Fitting a helical minibinder to GrpE

The surface of GrpE covered by this binder is a hydrophobic stretch of leucines, phenylalanines and valines, bordered by charged residues on a long helix and by arginines on neighboring strands. The binder, 67 residues long, laid two helices across it. All structures and binding outcomes described here were predicted by computation, not measured.

Target sequence: MQQEDKTPETDLIDNTDAAAQDAATAGSVDDRIAELEAQLAEQQAAVLYAKAEGENIRRRAADDIDKARKFALEKFSNELLSVKDSLDAALNVGSATLESYRDGVELTSKQLTSVFEKFSIVEINPAGEKFDPNKHQAISTVESDAEPNTVVTVLQKGYTLNDRVLRPALVMVAK

Starting binder: SIKEVLIPIVEELYEIAIAFLRYQQEEVLEIIGPEDPYYEEIKESFKEETKEMKDFLDNMIEDIENS

Modelled complex:
């Protein structure tokens, strides 16, 4: 339909008969459907491409983290071998006395603490601090001169790794 | 006795070492997600890695107990 003029009665584009006009309209709708189907296919392909790219990025990030993790694990394992060597030495003292065993235990405990510190494993030992339910587990309350909710006794030390609690400290709290 | 002091030290090491290892393994699995085609293979290799650490730590405890 190339026409534009809205003059009545002399409508130059009125057109072929109704059947031919219906056929032309149907053809135009078919062309529009084909355009929309092509656009849909293009959008579907774009979505698939974006999904694949996102998966590749996630895979790359996981690989990089796993490589760094494996390197840290190897270093940690090597430090544990040093602790095991110290244990073996302490157990195999040829002229064992109570004093030499105590010295071996203290050395081994210090070596273990050193390994933990190298790997950002930090002790939670909160005697005299306010009770923190995120880092402490209260086993009981006790009468004390300390302020209520103050940690009085640490029964078992806790540990963190960076911002995560690996094990809470086991404590007694002032009531 | 020396065993009564050494065993709790190694048991503390055991608990912390496994938590350290598992935390880092869980981060990798979280990034990948369970719909990744390699998820189960990676998860299985982490189980083997954990078993190897546990076996090492169990051996330390056995050495103390048998000394």
């Amino acid at each position: 339909m190339q026409q534009e003029d809205k003059t009545p009665e002399t409508d130059l584009i009125d057109n072929t008969d109704a059947a031919a006009q219906d056929a032309a309209t149907a053809g135009s709708v078919d062309d529009r459907i084909a355009e929309l189907e092509a656009q849909l296919a293009e959008q579907q392909a774009a979505v698939l491409y974006a999904k694949a790219e996102g998966e590749n990025i996630r895979r790359r990030a996981a690989d990089d983290i796993d490589k760094a993790r494996k390197f840290a694990l190897e270093k940690f394992s090597n430090e544990l071998l040093s602790v095991k060597d110290s244990l073996d030495a302490a157990l195999n003292v040829g002229s064992a006395t109570l004093e030499s065993y105590r010295d071996g235990v203290e050395l081994t405990s210090k070596q273990l603490t050193s390994v933990f510190e190298k790997f950002s494993i930090v002790e939670i030992n909160p005697a005299g601090e306010k009770f923190d339910p995120n880092k402490h587990q209260a086993i009981s309350t006790v009468e004390s001169d300390a302020e209520p909710n103050t940690v009085v006794t640490v029964l078992q030390k806790g540990y963190t790794l960076n911002d995560r609690v690996l094990r809470p400290a086991l404590v007694m709290v002032a009531k | 006795s020396i065993k009564e002091v050494l065993i709790p030290i190694v048991e503390e090491l055991y608990e912390i070492a496994i938590a350290f290892l598992r935390y880092q393994q869980e981060e990798v699995l979280e990034i990948i997600g369970p719909e990744d085609p390699y998820y189960e293979e990676i998860k299985e290799s982490f189980k083997e890695e954990t078993k190897e650490m546990k076996d090492f730590l169990d051996n330390m405890i056995e050495d103390i107990e048998n000394s």

Each mutant was made from the parent, meaning the best design so far, initially the starting binder.

The first mutant changed phenylalanine 46 to serine and glutamate 49 to lysine, in the second helix. Computed binding fell sharply. Phe46 had rested against GrpE's Arg69, with which Glu49 formed a salt bridge. The mutant could not be placed reliably, but a lysine here would plausibly repel that arginine.

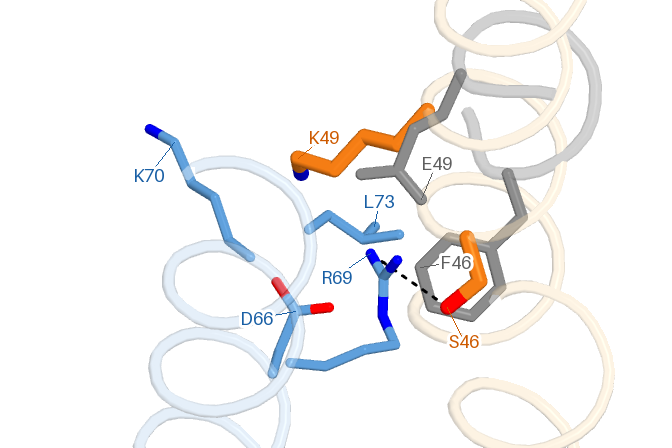
Glutamate 49 to lysine and phenylalanine 46 to serine, with old side chains gray, new ones orange, and target residues such as Arg69 and Leu73 blue. Dashes in these pictures mark polar contacts in a single prediction; some don't hold up in repeat predictions, and the text doesn't count them.

Glutamine 24 to phenylalanine, in the first helix, and aspartate 36 to asparagine, in the connecting loop, were predicted to diminish binding greatly. Gln24 had touched the target's Arg69, and Asp36 had paired with its Arg59. No dependable complex emerged, perhaps partly because neutral asparagine cannot make that salt bridge.

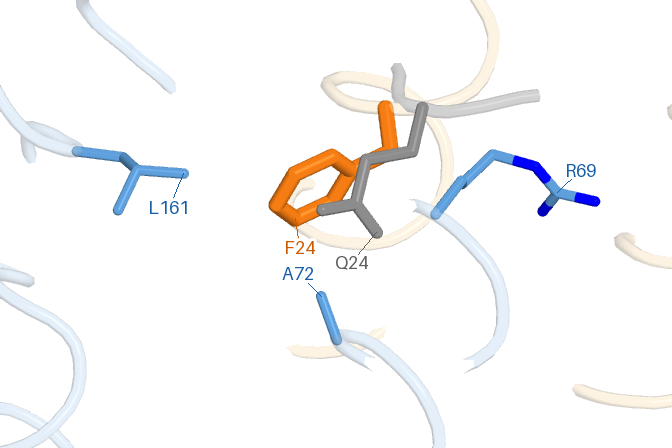
Glutamine 24 to phenylalanine, beside GrpE's Arg69, Ala72 and Leu161.

With leucine 6 to serine and phenylalanine 20 to tyrosine, both in the first helix, the modelled interface deteriorated badly, leaving no clear placement. Leu6 had covered GrpE's Leu87 and Val105, and Phe20 its Phe76, Phe119 and Leu161. Both patches are oily and probably ill suited to a hydroxyl.

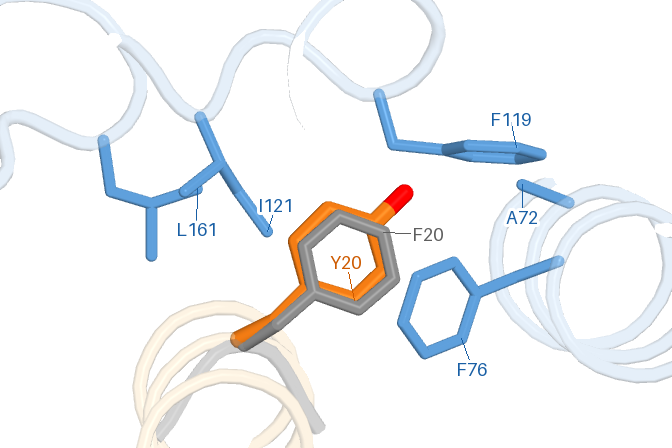
Phenylalanine 20 to tyrosine, among GrpE's Phe76, Phe119 and Leu161.

Tyrosine 23 to glutamine and isoleucine 31 to tyrosine, farther along that helix, were expected to hurt severely. Tyr23 had lain against the target's Leu161 and Arg164, and Ile31 against its Ala62 and Ile65. Removing one ring and crowding in another may have spoiled the fit, though the new geometry was uncertain.

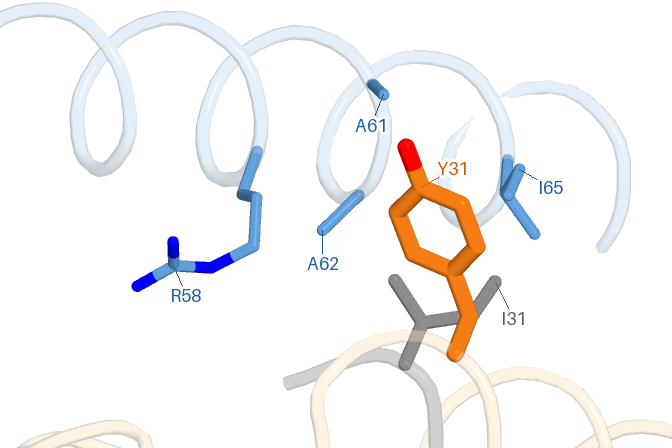
Isoleucine 31 to tyrosine, near GrpE's Ala62 and Ile65.

A mutant carrying isoleucine 31 to alanine and phenylalanine 56 to leucine was predicted to bind far more weakly, with no settled position. Phe56, in the second helix, had covered GrpE's Leu80 and Leu81. Both replacements are hydrophobic but smaller, so they may have left gaps.

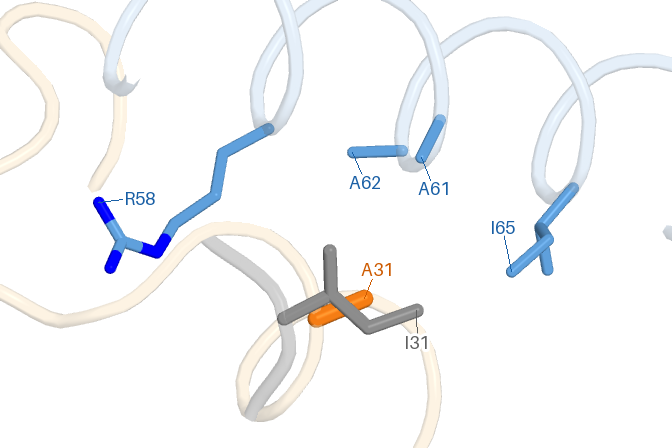
Isoleucine 31 to alanine, overlaid on the parent's pose near GrpE's Ala62 and Ile65.

Leucine 6 to phenylalanine and isoleucine 64 to leucine, near opposite ends of the chain, lowered computed binding. Phe6 kept the target's Leu87 and Val105 and added Ala90 and Gly104, while Leu64 settled against its Leu91, which Ile64 had only grazed. The binder's Phe20 gained GrpE's Ile121, but its Ile2 lost Val105. These contacts do not clearly explain the decline.

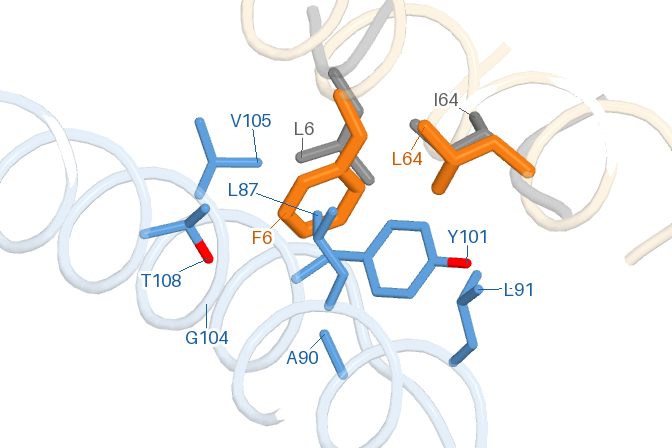
Leucine 6 to phenylalanine and isoleucine 64 to leucine, with GrpE's Leu87, Leu91 and Val105.

Combining isoleucine 64 to leucine with serine 67 to tryptophan was expected to hurt greatly. The terminal Ser67 had touched GrpE's Leu91. Tryptophan may be too bulky there, but no trustworthy structure was available to show it.

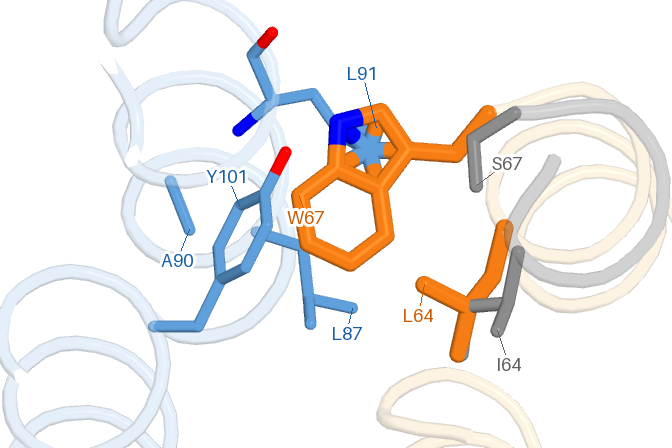
Serine 67 to tryptophan and isoleucine 64 to leucine, by GrpE's Leu87 and Leu91.

After methionine 60 to glutamate and serine 67 to isoleucine, the modelled interface deteriorated drastically and lost definition. Met60, in the second helix, had leaned on the target's Lys84 and Leu87. Burying a carboxylate beside that leucine is probably costly, even with a lysine nearby.

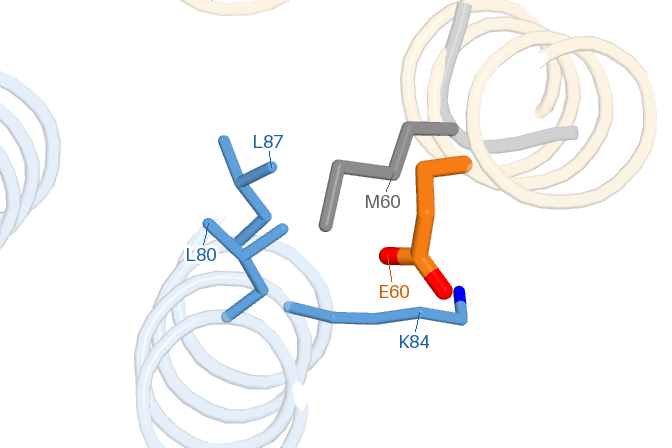
Methionine 60 to glutamate, overlaid on the parent's pose with GrpE's Leu80, Lys84 and Leu87.

Tyrosine 23 to asparagine with phenylalanine 56 to leucine sent computed binding steeply down. The binder gave up rings that had met GrpE's Leu161 and Arg164 at one site and Leu80 and Leu81 at the other. That lost surface may be why it found no convincing fit.

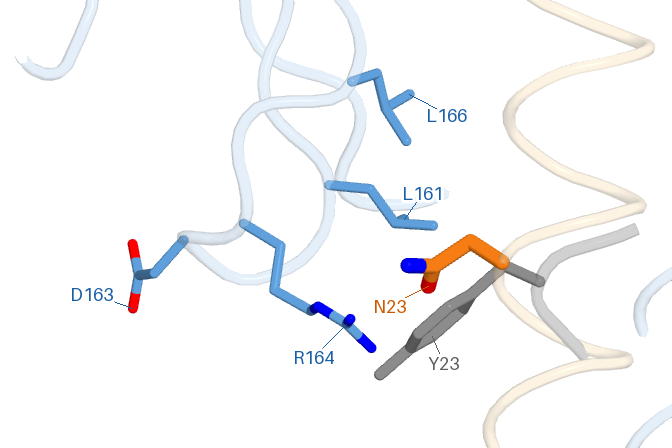
Tyrosine 23 to asparagine, near GrpE's Leu161 and Arg164.

Phenylalanine 20 to threonine and tyrosine 23 to phenylalanine were predicted to diminish binding severely. The new contacts were unresolved, but threonine seems too short to fill the space among the target's Phe76, Phe119 and Leu161. Losing the binder's Tyr23 hydroxyl could also have mattered.

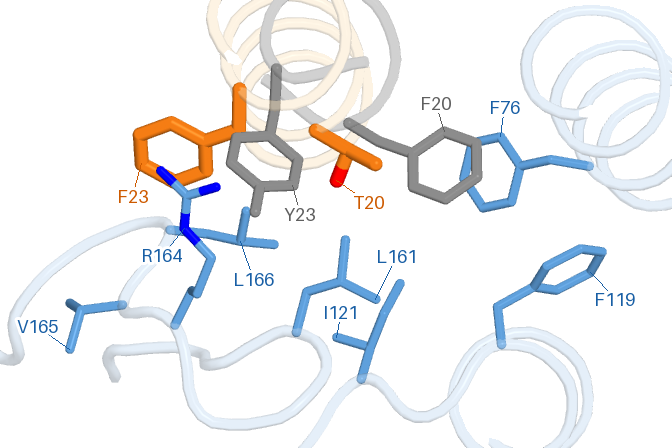
Phenylalanine 20 to threonine and tyrosine 23 to phenylalanine, with GrpE's Phe76, Phe119 and Arg164.

Glutamate 15 to alanine and isoleucine 31 to methionine gave a mutant predicted to bind much more weakly, in no definite orientation. Alanine removed the first helix's salt bridge from Glu15 to GrpE's Arg167, and flexible methionine may have sat less snugly against the target's Ala62 and Ile65.

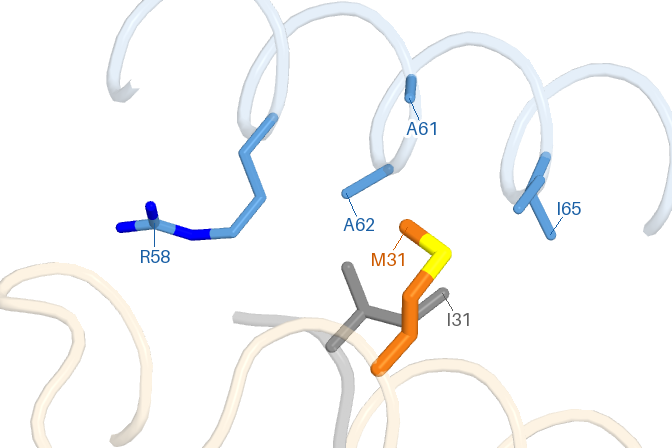
Isoleucine 31 to methionine, beside GrpE's Ala62 and Ile65.

With leucine 6 to phenylalanine and isoleucine 64 to arginine, computed binding dropped heavily. Phe6 had still allowed a defined complex alongside Leu64, but did not here. This suggests that a long, charged side chain is unwelcome beside the target's Leu87 and Leu91.

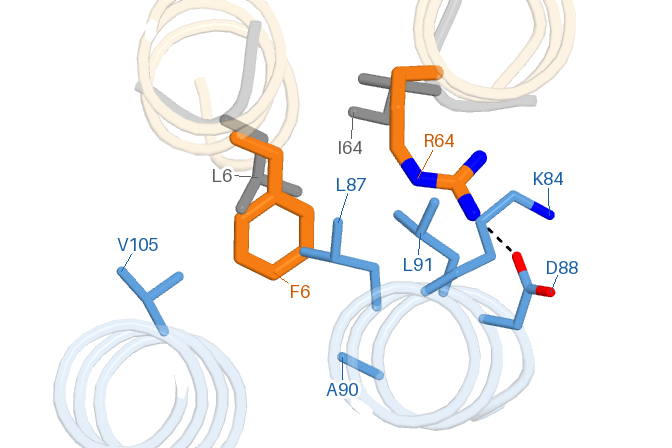
Leucine 6 to phenylalanine and isoleucine 64 to arginine, near GrpE's Leu87, Asp88 and Leu91.

Isoleucine 16 to methionine and phenylalanine 20 to isoleucine were expected to hurt badly, and yielded no reliable arrangement. Ile16, a helical turn from Phe20, had nestled among GrpE's Phe116, Ile121 and Tyr159. Both positions stayed hydrophobic, so shape apparently matters too.

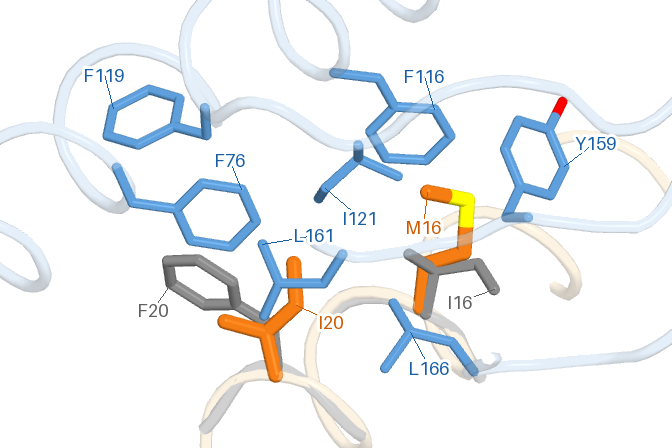
Isoleucine 16 to methionine and phenylalanine 20 to isoleucine, overlaid on the parent's pose with GrpE's Phe76, Phe116 and Ile121.

Isoleucine 42 to phenylalanine and glutamate 49 to aspartate, in the second helix, were predicted to boost binding. Ile42 had made no consistent contact, whereas Phe42 reached GrpE's Asp66. Asp49 preserved the salt bridge to the target's Arg69 and the packing against its Leu73. Elsewhere, the binder's Phe20 gained GrpE's Ile121, and its Ile31 lost Ala62. The ring's longer reach may explain the gain, though neither substitution was tested alone. This mutant became the parent.

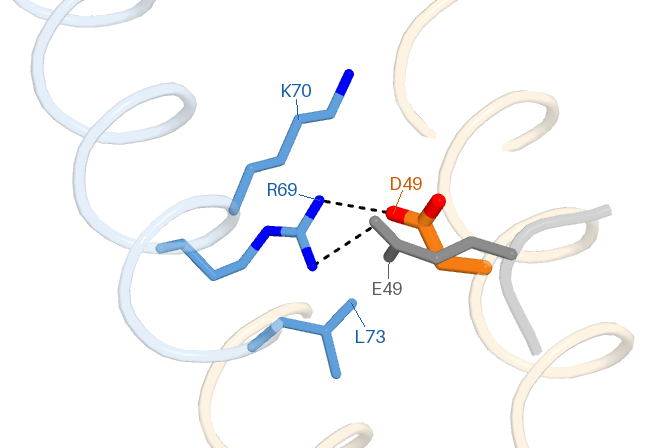
Glutamate 49 to aspartate, with GrpE's Arg69, Lys70 and Leu73.

With glutamate 27 to aspartate in the first helix and serine 45 to lysine in the second, the modelled interface improved greatly. Both old residues had only brushed the target. Asp27 now formed a salt bridge with GrpE's Arg164, which the binder's Glu26 released. Lys45 bridged to the target's Asp66 and lay against its Arg69, despite their like charges. The binder's Asp36 also paired with GrpE's Arg58, and Tyr23 shifted from the target's Leu161 to Leu166. Better charge pairing probably drove the improvement, and both substitutions were carried into the new parent.

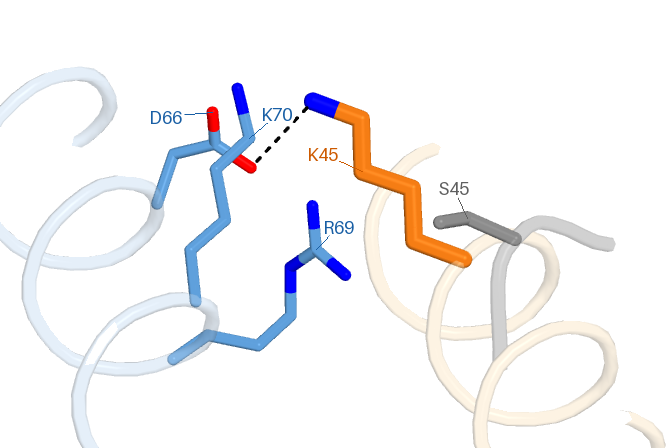
Serine 45 to lysine, with GrpE's Asp66, Arg69 and Lys70.

Tyrosine 23 to serine and glutamine 24 to phenylalanine brought computed binding down from that parent. Ser23 hydrogen-bonded to GrpE's Arg164 but lacked tyrosine's contact with Leu166. Phe24 met the target's Arg69, whereas Gln24 had only skimmed its Leu161. The new interactions may not have repaid the loss of the tyrosine ring.

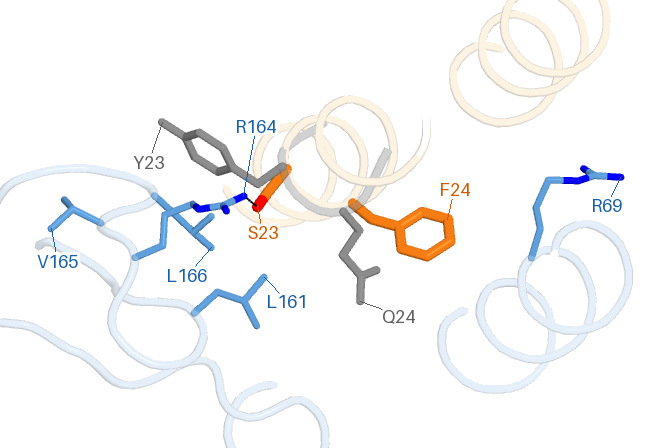
Tyrosine 23 to serine and glutamine 24 to phenylalanine, near GrpE's Arg69, Arg164 and Leu166.

The mutant with phenylalanine 20 to serine and phenylalanine 56 to tryptophan was predicted to bind far more weakly. Ser20 lost the target's Phe76 and Phe119 and scarcely reached Ile121 and Leu161, probably leaving a cavity. Trp56 held GrpE's Leu80 but lost Leu81, and the binder's Met53 slipped off Leu80.

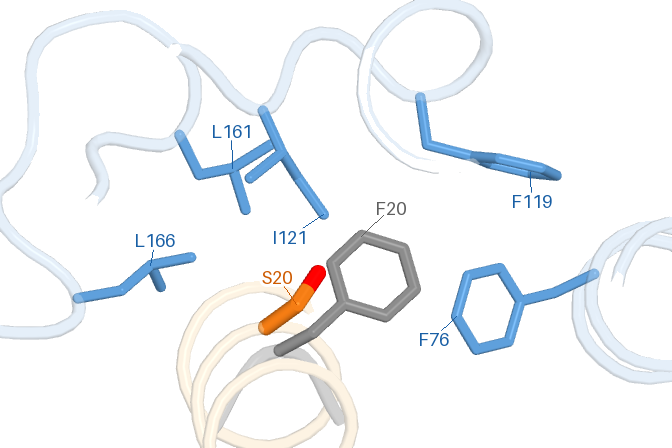
Phenylalanine 20 to serine, among GrpE's Phe76, Phe119, Ile121 and Leu161.

Alanine 19 to leucine and glutamine 24 to phenylalanine, in the first helix, were expected to hurt. Leu19 touched GrpE's Leu166 just as alanine had, and Phe24 found no lasting partner. The added hydrophobic bulk seemingly bought nothing.

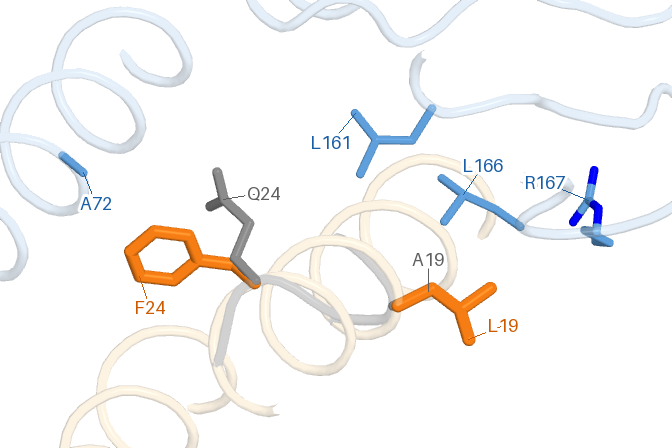
Alanine 19 to leucine and glutamine 24 to phenylalanine, by GrpE's Leu161 and Leu166.

The best design overall carried glutamate 27 to aspartate, isoleucine 42 to phenylalanine, serine 45 to lysine and glutamate 49 to aspartate. It was predicted to bind far more tightly than the starting binder, with a confidently modelled interface.

Final binder: SIKEVLIPIVEELYEIAIAFLRYQQEDVLEIIGPEDPYYEEFKEKFKEDTKEMKDFLDNMIEDIENS

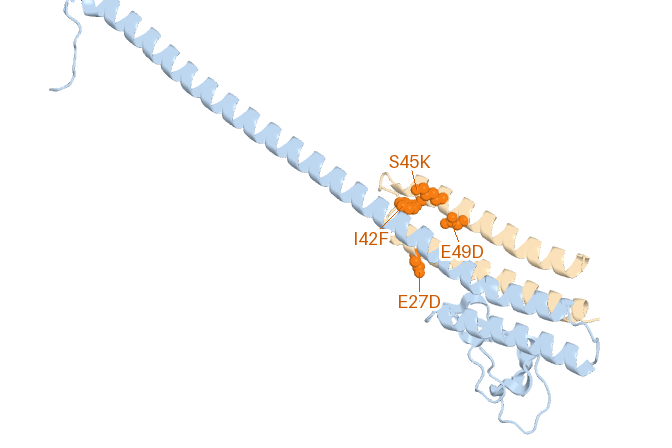
The final complex, with GrpE pale blue, the binder pale orange and the substituted side chains as orange spheres.

Against GrpE, the predictions favor a closely fitted hydrophobic center, although paired substitutions leave each position's share uncertain. The binder's branched Ile16 and aromatic Phe20 fill the patch around the target's Phe76, Phe116, Phe119 and Ile121, with the binder's Tyr23 ring alongside. Its Leu6, Phe56, Met60 and Ile64 cover GrpE's leucines from Leu80 to Leu91, and its Phe42 reaches the target's Ala62, Ile65 and Asp66.

Around that center, they favor complementary charges: acids at binder positions 12 and 15 for Arg167, 27 for Arg164, 36 for Arg58, 49 for Arg69 and 63 for Lys84, plus lysine at 45 for Asp66. They argue against replacing the binder's rings at 20, 23 and 56, putting polar or charged groups on the oily patches, reversing the charge at 49, and adding phenylalanine at 6 or 24.